The target is a bacterial HicB family protein: MKAFKNTLQKGSVRYVVFKEKDTYFGVALEFNVVVEGASQIEAIVLLNEAVQGYLESARKSKLRPQVLNQSIESEYEKMWQVAQGNETKKRTTRLTKSPYVLSSGQFNLAFA

The starting antibody Fv, numbered sequentially along each chain, is: VH: EVTLKESGPALVKPTQTLTLTCTFSGFSLEDIRYAVGWIRQPPGKALEWLANIYSNDEKHYNPSLKNRLTISKDTSKNQVVLTMTNMDPVDTATYYCARVRTYGIDVWGQGTMVTVSS VL: DIQMTQSPSSLSASVGDRVTITCLASEDIDIYLAWYQQKPGKAPKLLIYAVELLQSGVPSRFSGSGSGTDYTLTISSLQPEDFATYYCQQLRSYPDTFGGGTKVEIK

The predicted pose of the binder on its target:
Amino acid sequence: MKAFKNTLQKGSVRYVVFKEKDTYFGVALEFNVVVEGASQIEAIVLLNEAVQGYLESARKSKLRPQVLNQSIESEYEKMWQVAQGNETKKRTTRLTKSPYVLSSGQFNLAFA
Amino acid sequence: EVTLKESGPALVKPTQTLTLTCTFSGFSLEDIRYAVGWIRQPPGKALEWLANIYSNDEKHYNPSLKNRLTISKDTSKNQVVLTMTNMDPVDTATYYCARVRTYGIDVWGQGTMVTVSS
Amino acid sequence: DIQMTQSPSSLSASVGDRVTITCLASEDIDIYLAWYQQKPGKAPKLLIYAVELLQSGVPSRFSGSGSGTDYTLTISSLQPEDFATYYCQQLRSYPDTFGGGTKVEIK
């Protein structure tokens, strides 16, 4: 068995925030949690709260580590890779309605 | 409904140890989203953060006071206790306990005034 | 430690005025900035968290903005109940420092 990256006691969850039309989305990759907000900041805050709630539910139910290490949707993995390659914020779209990747980061699963 | 209430002595003599208890309801410190913290405010002065305690028992203290402060919890009783050693008249303040979230302190207790005087 | 410099320390304004209060952080605090209102003899009350998000029950005349080290609280049309002292706080790194406060008084 491979060791899981995330356990009930520690790990990290990668996230991306992107805009699609007039809506901001936050995605926690390893949990497949998606939120939407009215701004980039609201999406980040709501995502952090959803990640904490997801982890809390898994801890209370003593769930297996697989729920914390889910298969990542390929679209979100691509967004993460784009964000990691760009130090200067996302460029504008090219006249299509494709998502703008606005930011990325990690949430720590431990309390500190 | 979330509430926090501070209890402890209103008067403490210099050099004594202050013990304050925060009793809260409407949330559990087993919930990883929340911490309980202590903030004080001398009369007519600004707010000063003292300490936080989290569900995993992680603790953080104001470094200007760290050797004087101890924070602990009893999750089953919904209580957090702060002790502060070697009290001095400059420590006279209203002491608040509060619920801390990642981006702010969203619920405050009413505060308890502690006077340090001989 | 991250120091929070709040200005002005006090101001006088009339009902209906637009009021702006500024906090400067000694280093980048990202989105970890909150604003509180405190009336005499009362505990502080959270107004705004994460720079710009209104706490439940806070009127829309309150707004927050800023990034990096510069942050602003704005009251678009001052009301009688808004005369209070306002504090910013950073939550980026311990200690979770407060600004020195801004007292808003009736003119």

All structures and binding effects here come from computation, not measurement.

The first candidate combines heavy Y54A and Y103F. Heavy Y54 rests on target F111, and heavy Y103 on target V45 and N48. This variant will presumably bind more strongly than the start, and it becomes the incumbent, the design on which further substitutions are made. The alanine only grazes target F111 and A112, while the phenylalanine keeps the tyrosine's contacts. A ring without a hydroxyl may better suit the nonpolar V45, though this pair does not separate the two effects.

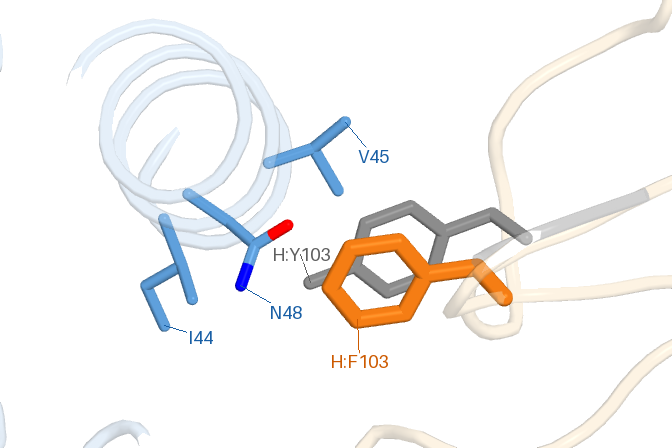
Heavy Y103F beside target I44, V45 and N48, with the old side chain gray, the new one orange and the target blue. Only one of the repeated predictions is pictured each time, with dashes for its possible hydrogen bonds; the text goes by what most predictions agree on, which may be fewer bonds.

Consider heavy N56M and E58F with light A50V and Y94M. Heavy N56 has no stable partner, heavy E58 brushes target A110, light A50 target I41 and V45, and light Y94 target A112. The set is predicted to worsen binding greatly and is dropped. No reliable pose emerges, so contacts cannot identify the cause.

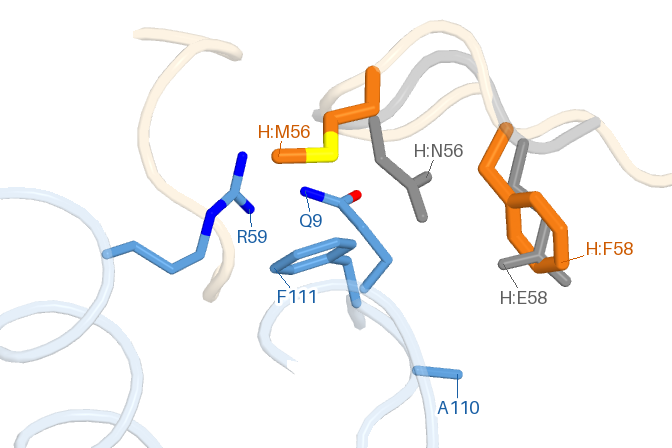
Heavy N56M and E58F overlaid near target Q9, R59, A110 and F111.

Heavy I32Y and light I31K replace two isoleucines, the first lying against target Q52, L55 and R59, the second against target I41 and I44. Predicted binding is judged far worse, and the incumbent stays. The complex cannot be placed with confidence. Tyrosine may be too bulky, or lysine's charge may be unwelcome on a hydrophobic patch.

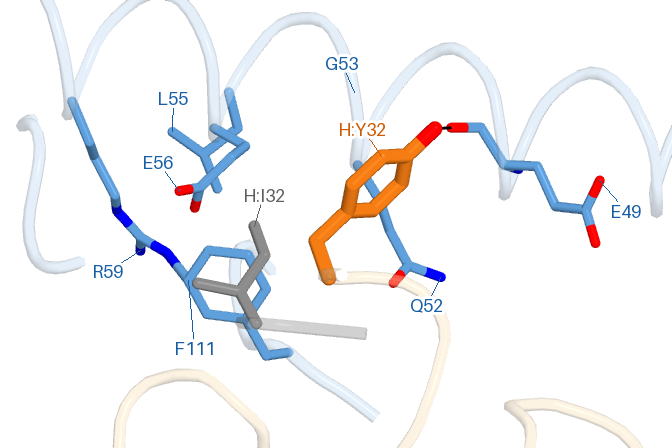
Heavy I32Y among target Q52, L55, E56 and R59.

Heavy R101G and G104R remove an arginine that forms a salt bridge with target E49 and add one where glycine has no lasting contact. Computed affinity turns out about unchanged, and the pair is not kept. Heavy R104 now makes the bridge to E49, so one arginine plausibly stands in for the other.

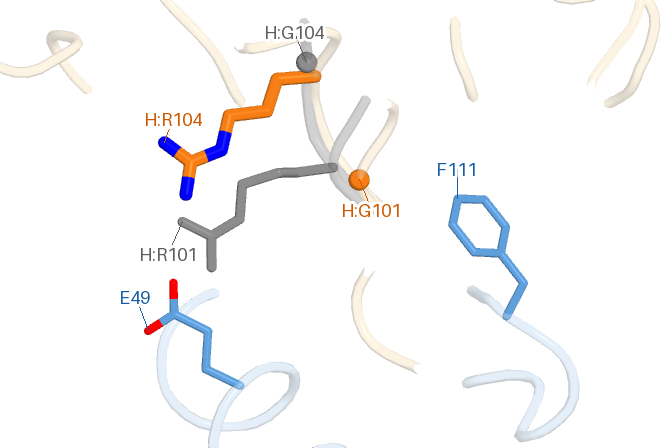
Heavy R101G and G104R with target E49 and F111.

Heavy D31T replaces an aspartate that has no regular partner on the target. Its predicted status is improved affinity, making it the new incumbent. The threonine hydrogen-bonds to target E56, and the backbone of heavy I32 now does too. A carboxylate near a glutamate is likely to be repelled, so a small neutral side chain may let this loop settle against the helix.

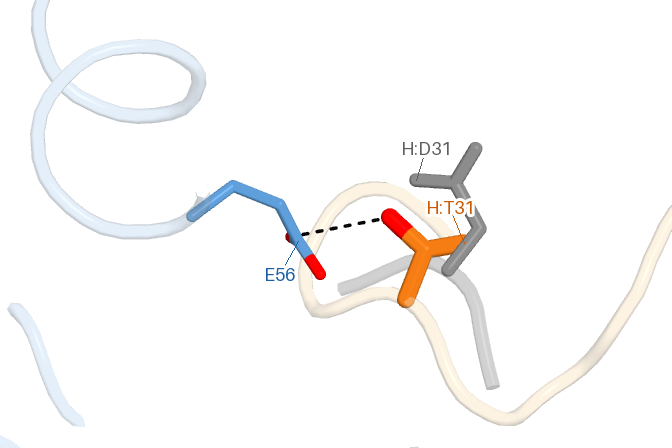
Heavy D31T beside target E56.

Heavy R101S and light L53Y alter an arginine that now only skims target E49 and Q52, and a leucine seated on target I41, E42 and V45. If they were made, binding would probably be compromised, so the incumbent stands. The modelled antibody shifts, with the serine near target E75 and K78, and the tyrosine against target V82 and hydrogen-bonded to R91. Losing the leucine's fit may destabilize the original arrangement.

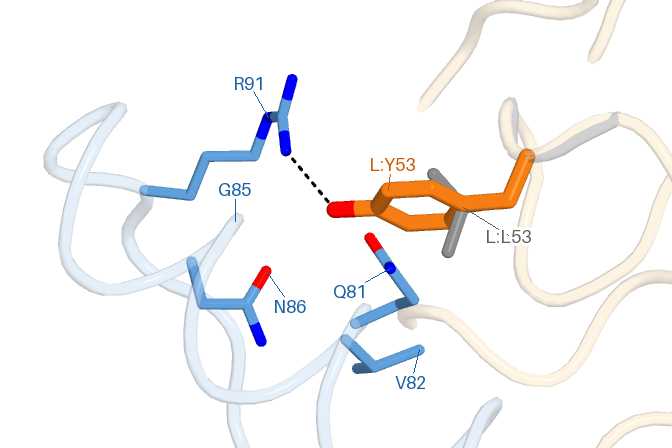
Light L53Y in an overlay with target Q81, V82 and R91.

Light E52Q neutralizes a glutamate that hydrogen-bonds to target S39 and leans on I41. The variant will presumably bind on par with the incumbent and is not adopted. Glutamine keeps the I41 contact without the hydrogen bond, suggesting that neither that bond nor the charge contributes much.

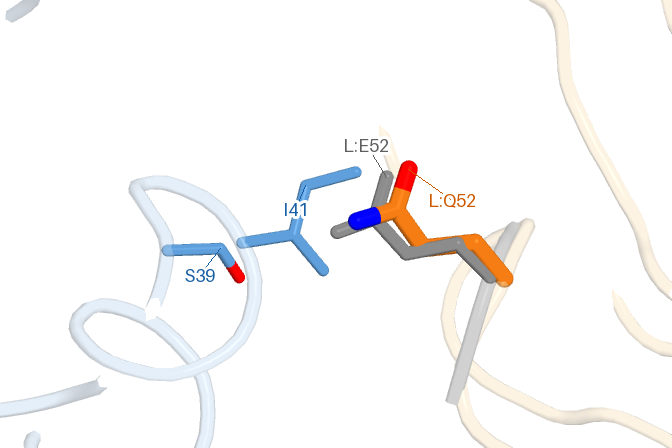
Light E52Q with target S39 and I41.

Consider heavy T31K with light A50Y, replacing the threonine bonded to target E56 and the alanine at the edge of target I41 and V45. The pair is expected to weaken binding sharply and is discarded. There is no dependable pose to inspect, but a large ring may not fit where a methyl group already reaches the target.

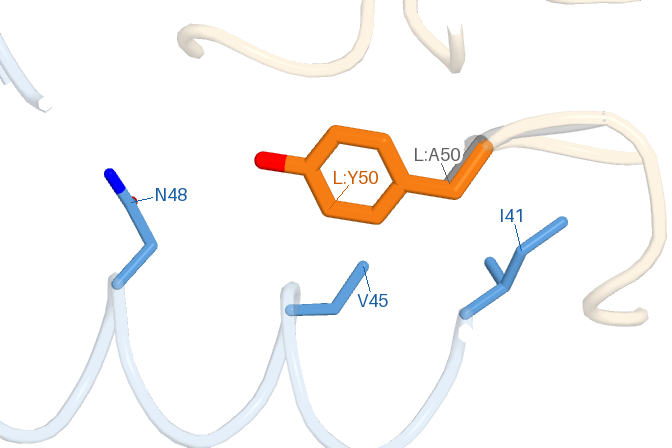
Light A50Y overlaid near target I41, V45 and N48.

Heavy F103Y returns a hydroxyl to the ring lying on target V45 and N48. Its modelled binding is judged worse than the incumbent's, so phenylalanine stays. The ring keeps both partners, while heavy R33 gains a salt bridge to target E56 and heavy N56 meets target F111. These contacts do not explain the loss. The lone substitution does isolate a preference for phenylalanine, perhaps because partly burying a hydroxyl costs it favorable interactions with water.

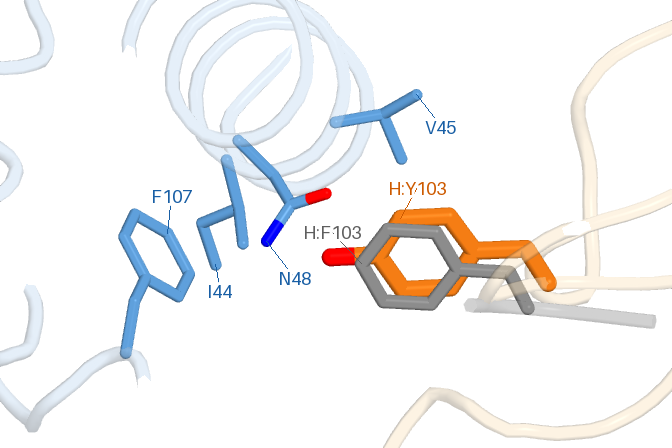
Heavy F103Y among target I44, V45, N48 and F107.

The next candidate carries heavy R33H and T102H with light Y49F and L53G. Heavy R33 lies on target Q52, and heavy T102 hydrogen-bonds to target N48, Q52 and the A112 backbone. Light Y49 grazes target V45, while light L53 covers target I41, E42 and V45. Predicted affinity turns out lower, and the incumbent remains. The antibody relocates, putting heavy H33 by target N32 and V34, heavy H102 among target F18, E20, F25, E75 and Y76, and light F49 on target K78. The glycine holds nothing. Disturbing anchors on both chains may be what releases the original site.

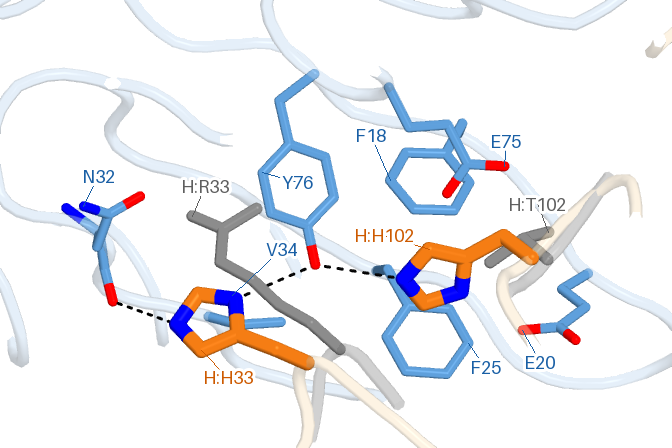
Heavy T102H and R33H in an overlay with target F18, E20, N32 and Y76.

Light A50W alone enlarges the alanine that lightly touches target I41 and V45. Its computed status is greatly diminished affinity, and alanine is retained. No trustworthy pose results. The likely reason is a lack of room, which also fits the candidates carrying valine or tyrosine here.

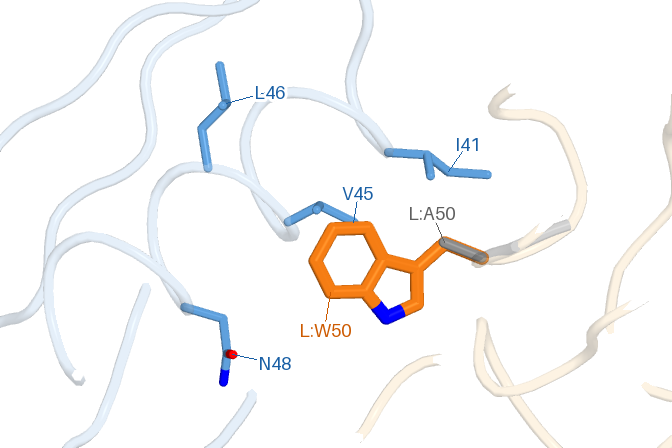
Light A50W overlaid near target I41, V45, L46 and N48.

Heavy T31K, A35L and A54I come with light V51K. The threonine bonds to target E56, both alanines now sit against target F111, and the valine contacts target I41. If these were made, binding would probably be severely compromised, so none is kept. Heavy K31 loses E56, despite their opposite charges. Heavy L35 still meets F111, heavy I54 only brushes target A110, and light K51 lies on I41. Heavy I32 also loses target Q52 and L55, and light E52 its bond to target S39. Crowding near F111 or charge beside I41 could be prying the surfaces apart.

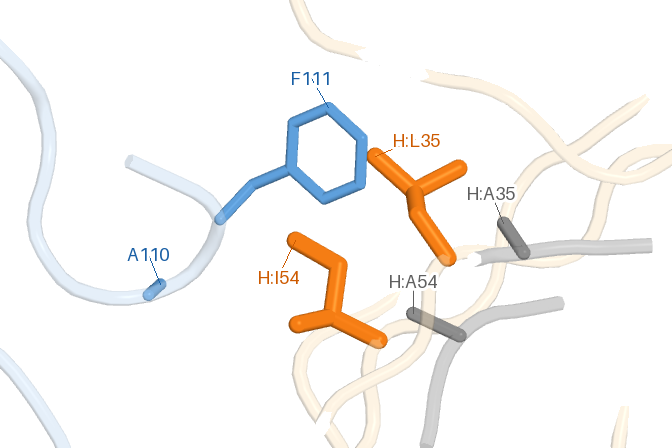
Heavy A54I and A35L with target A110 and F111.

Heavy R33G and A35G strip away side chains resting on target Q52 and F111, respectively. This variant will presumably bind about as well as the incumbent, which stays. The glycines make little or no contact and heavy T31 loses its bond to target E56, but heavy N56 reaches target A110 and heavy R101 hydrogen-bonds to target Q52. The gains may offset the losses, or the lost contacts may be worth little.

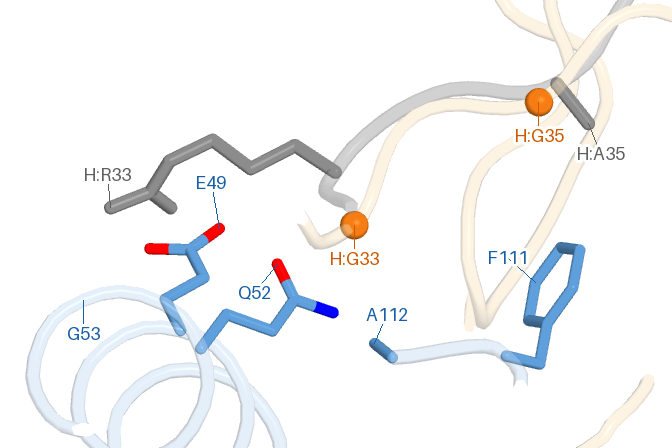
Heavy R33G and A35G near target Q52, F111 and A112.

Consider heavy E30D, R33Y and T102Y with light D96Y. Heavy E30 skims target E56, heavy R33 lies on target Q52, heavy T102 bonds to target N48, Q52 and A112, and light D96 has no persistent contact. The set is predicted to improve binding and becomes the incumbent. The backbone of heavy D30 hydrogen-bonds to target R59, and heavy Y33 spreads across target Q52, G53 and E56. Heavy Y102 fits against target N48, F107 and F111 and bonds to the N108 backbone. Light Y96 remains unengaged, while heavy T31 trades its E56 hydrogen bond for packing. Broader aromatic contact is a plausible source of the gain, but no single substitution can be credited.

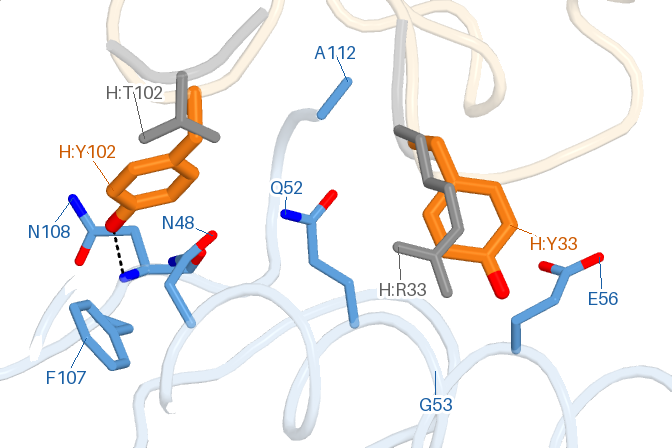
Heavy T102Y and R33Y among target N48, Q52, G53, E56, F107 and N108.

Light A50Y and L53W put large rings in place of the alanine bordering target I41 and V45 and the leucine covering target I41, E42 and V45. Computed binding is judged far worse, and both are dropped. In a different pose, the tyrosine bonds to target E20 and touches P99, while the tryptophan lies among target K78, L95, S98 and P99. The original patch probably cannot accommodate so much bulk.

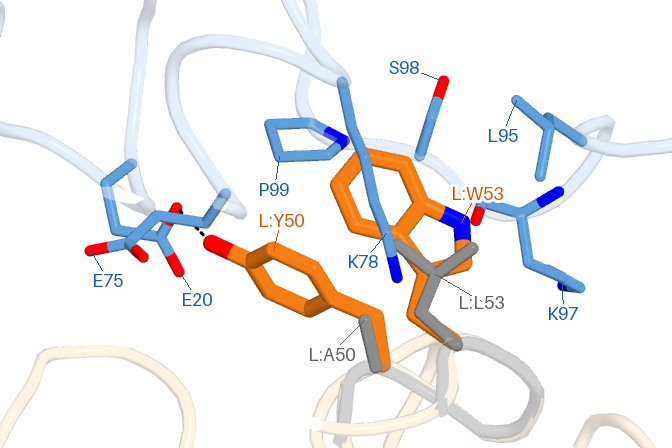
Light L53W and A50Y in an overlay with target E20, K78, L95, S98 and P99.

Heavy Y33L, N56P and V100Y accompany light E52M. Heavy Y33 spans target Q52, G53 and E56, heavy N56 grazes target Q9 and A110, heavy V100 has no settled contact, and light E52 leans on target I41. Modelled affinity turns out lower, leaving the incumbent in place. The leucine keeps only Q52, the proline and new tyrosine brush target R59 and F111, respectively, and the methionine keeps I41. Polar links form from heavy T31, R101 and Y102 to target E56, E49 and Q52. However, heavy D30 loses its bond to R59, and heavy T31 and Y102 lose packing on target E56 and N48. The added polar links apparently cannot make up for a poorer fit.

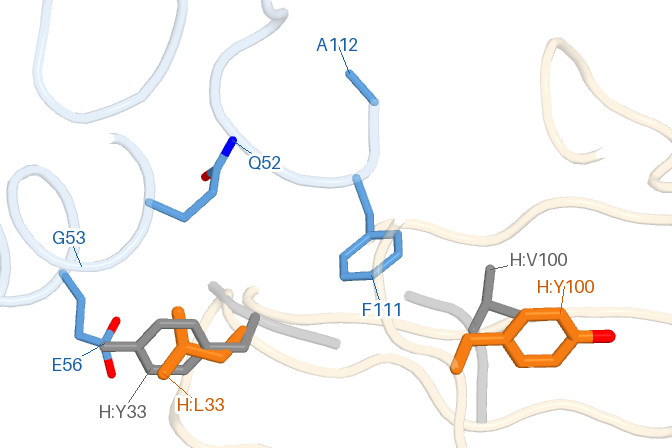
Heavy Y33L and V100Y with target Q52, G53, E56 and F111.

Heavy Y34R and Y102A join light Y32F and L53H. Heavy Y34 has no steady partner, heavy Y102 engages target N48, F107, N108 and F111, light Y32 skims target Q106 and F107, and light L53 covers target I41, E42 and V45. The predicted status is much diminished affinity, and the set is rejected. No pose is convincing. Removing the heavy Y102 ring and making light 53 more polar are reasonable suspects, though neither is tested alone.

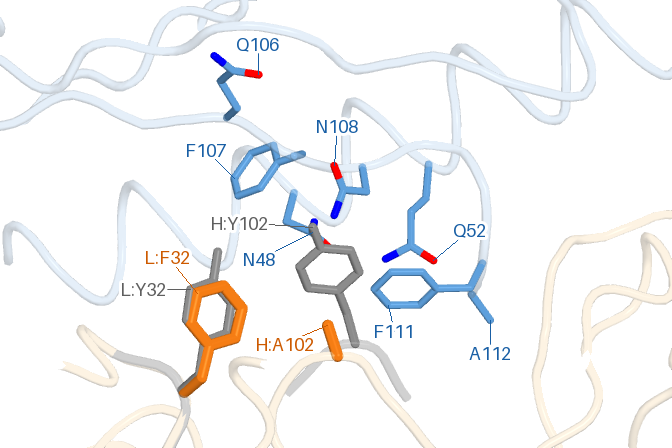
Heavy Y102A and light Y32F overlaid near target N48, Q106, F107, N108 and F111.

Heavy R101T and light V51E change residues that only just reach target E49 and I41, respectively. If they were made, binding would probably suffer greatly, so the incumbent holds. The threonine has no stable contact, and the glutamate presses against I41. Heavy D30 loses its bond to target R59, and heavy T31 and Y33 their packing on target E56. A carboxylate on a hydrophobic side chain is probably costly, echoing the lysine tried there, although losing the arginine may contribute.

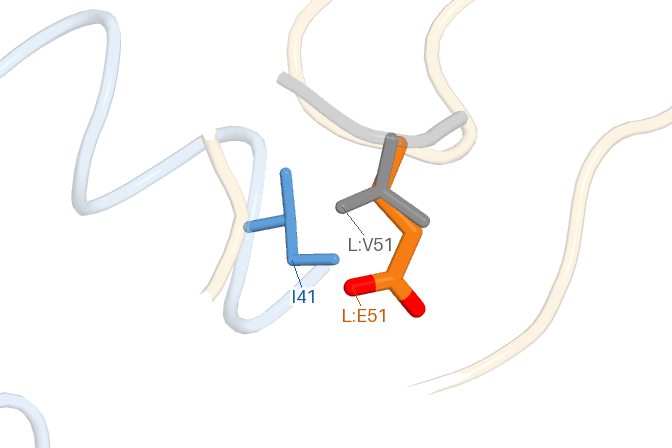
Light V51E beside target I41.

The best design overall carries heavy E30D, D31T, R33Y, Y54A, T102Y and Y103F with light D96Y. It is predicted to bind far better than the start, through a confidently modelled interface. Its sequence is: VH: EVTLKESGPALVKPTQTLTLTCTFSGFSLDTIYYAVGWIRQPPGKALEWLANIASNDEKHYNPSLKNRLTISKDTSKNQVVLTMTNMDPVDTATYYCARVRYFGIDVWGQGTMVTVSS VL: DIQMTQSPSSLSASVGDRVTITCLASEDIDIYLAWYQQKPGKAPKLLIYAVELLQSGVPSRFSGSGSGTDYTLTISSLQPEDFATYYCQQLRSYPYTFGGGTKVEIK

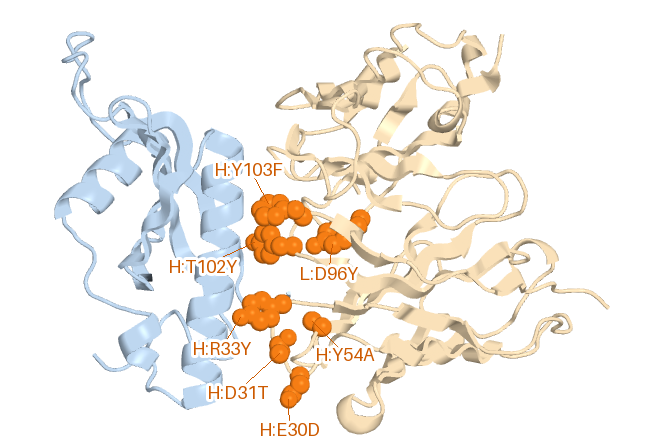
The whole final complex, with the target pale blue, the binder pale orange and side chains that differ from the start as orange spheres.

The predictions favor a binder that follows the target helix from I41 to R59 and also reaches F107 and F111. Near target Q52 to R59, they favor a small neutral threonine at heavy 31, with isoleucine at heavy 32, tyrosine at heavy 33 and a backbone hydrogen bond from heavy 30. In the middle, they favor phenylalanine over tyrosine at heavy 103, against target V45 and N48, and a tyrosine at heavy 102 spanning target N48, F107 and F111, with alanine at heavy 54 also meeting F111. Of these preferences, only those at heavy 31 and 103 rest on single substitutions.

Around target I41 to V45, the predictions favor aliphatic side chains at light 31 and 53 and a small alanine at light 50, while light 52 tolerates losing its charge. They argue against bulk at light 50 and, less certainly because the substitutions come in groups, against charge at light 31 or 51, lysine at heavy 31 and replacing light L53. Across this site, close packing appears to count for more than any one hydrogen bond or salt bridge.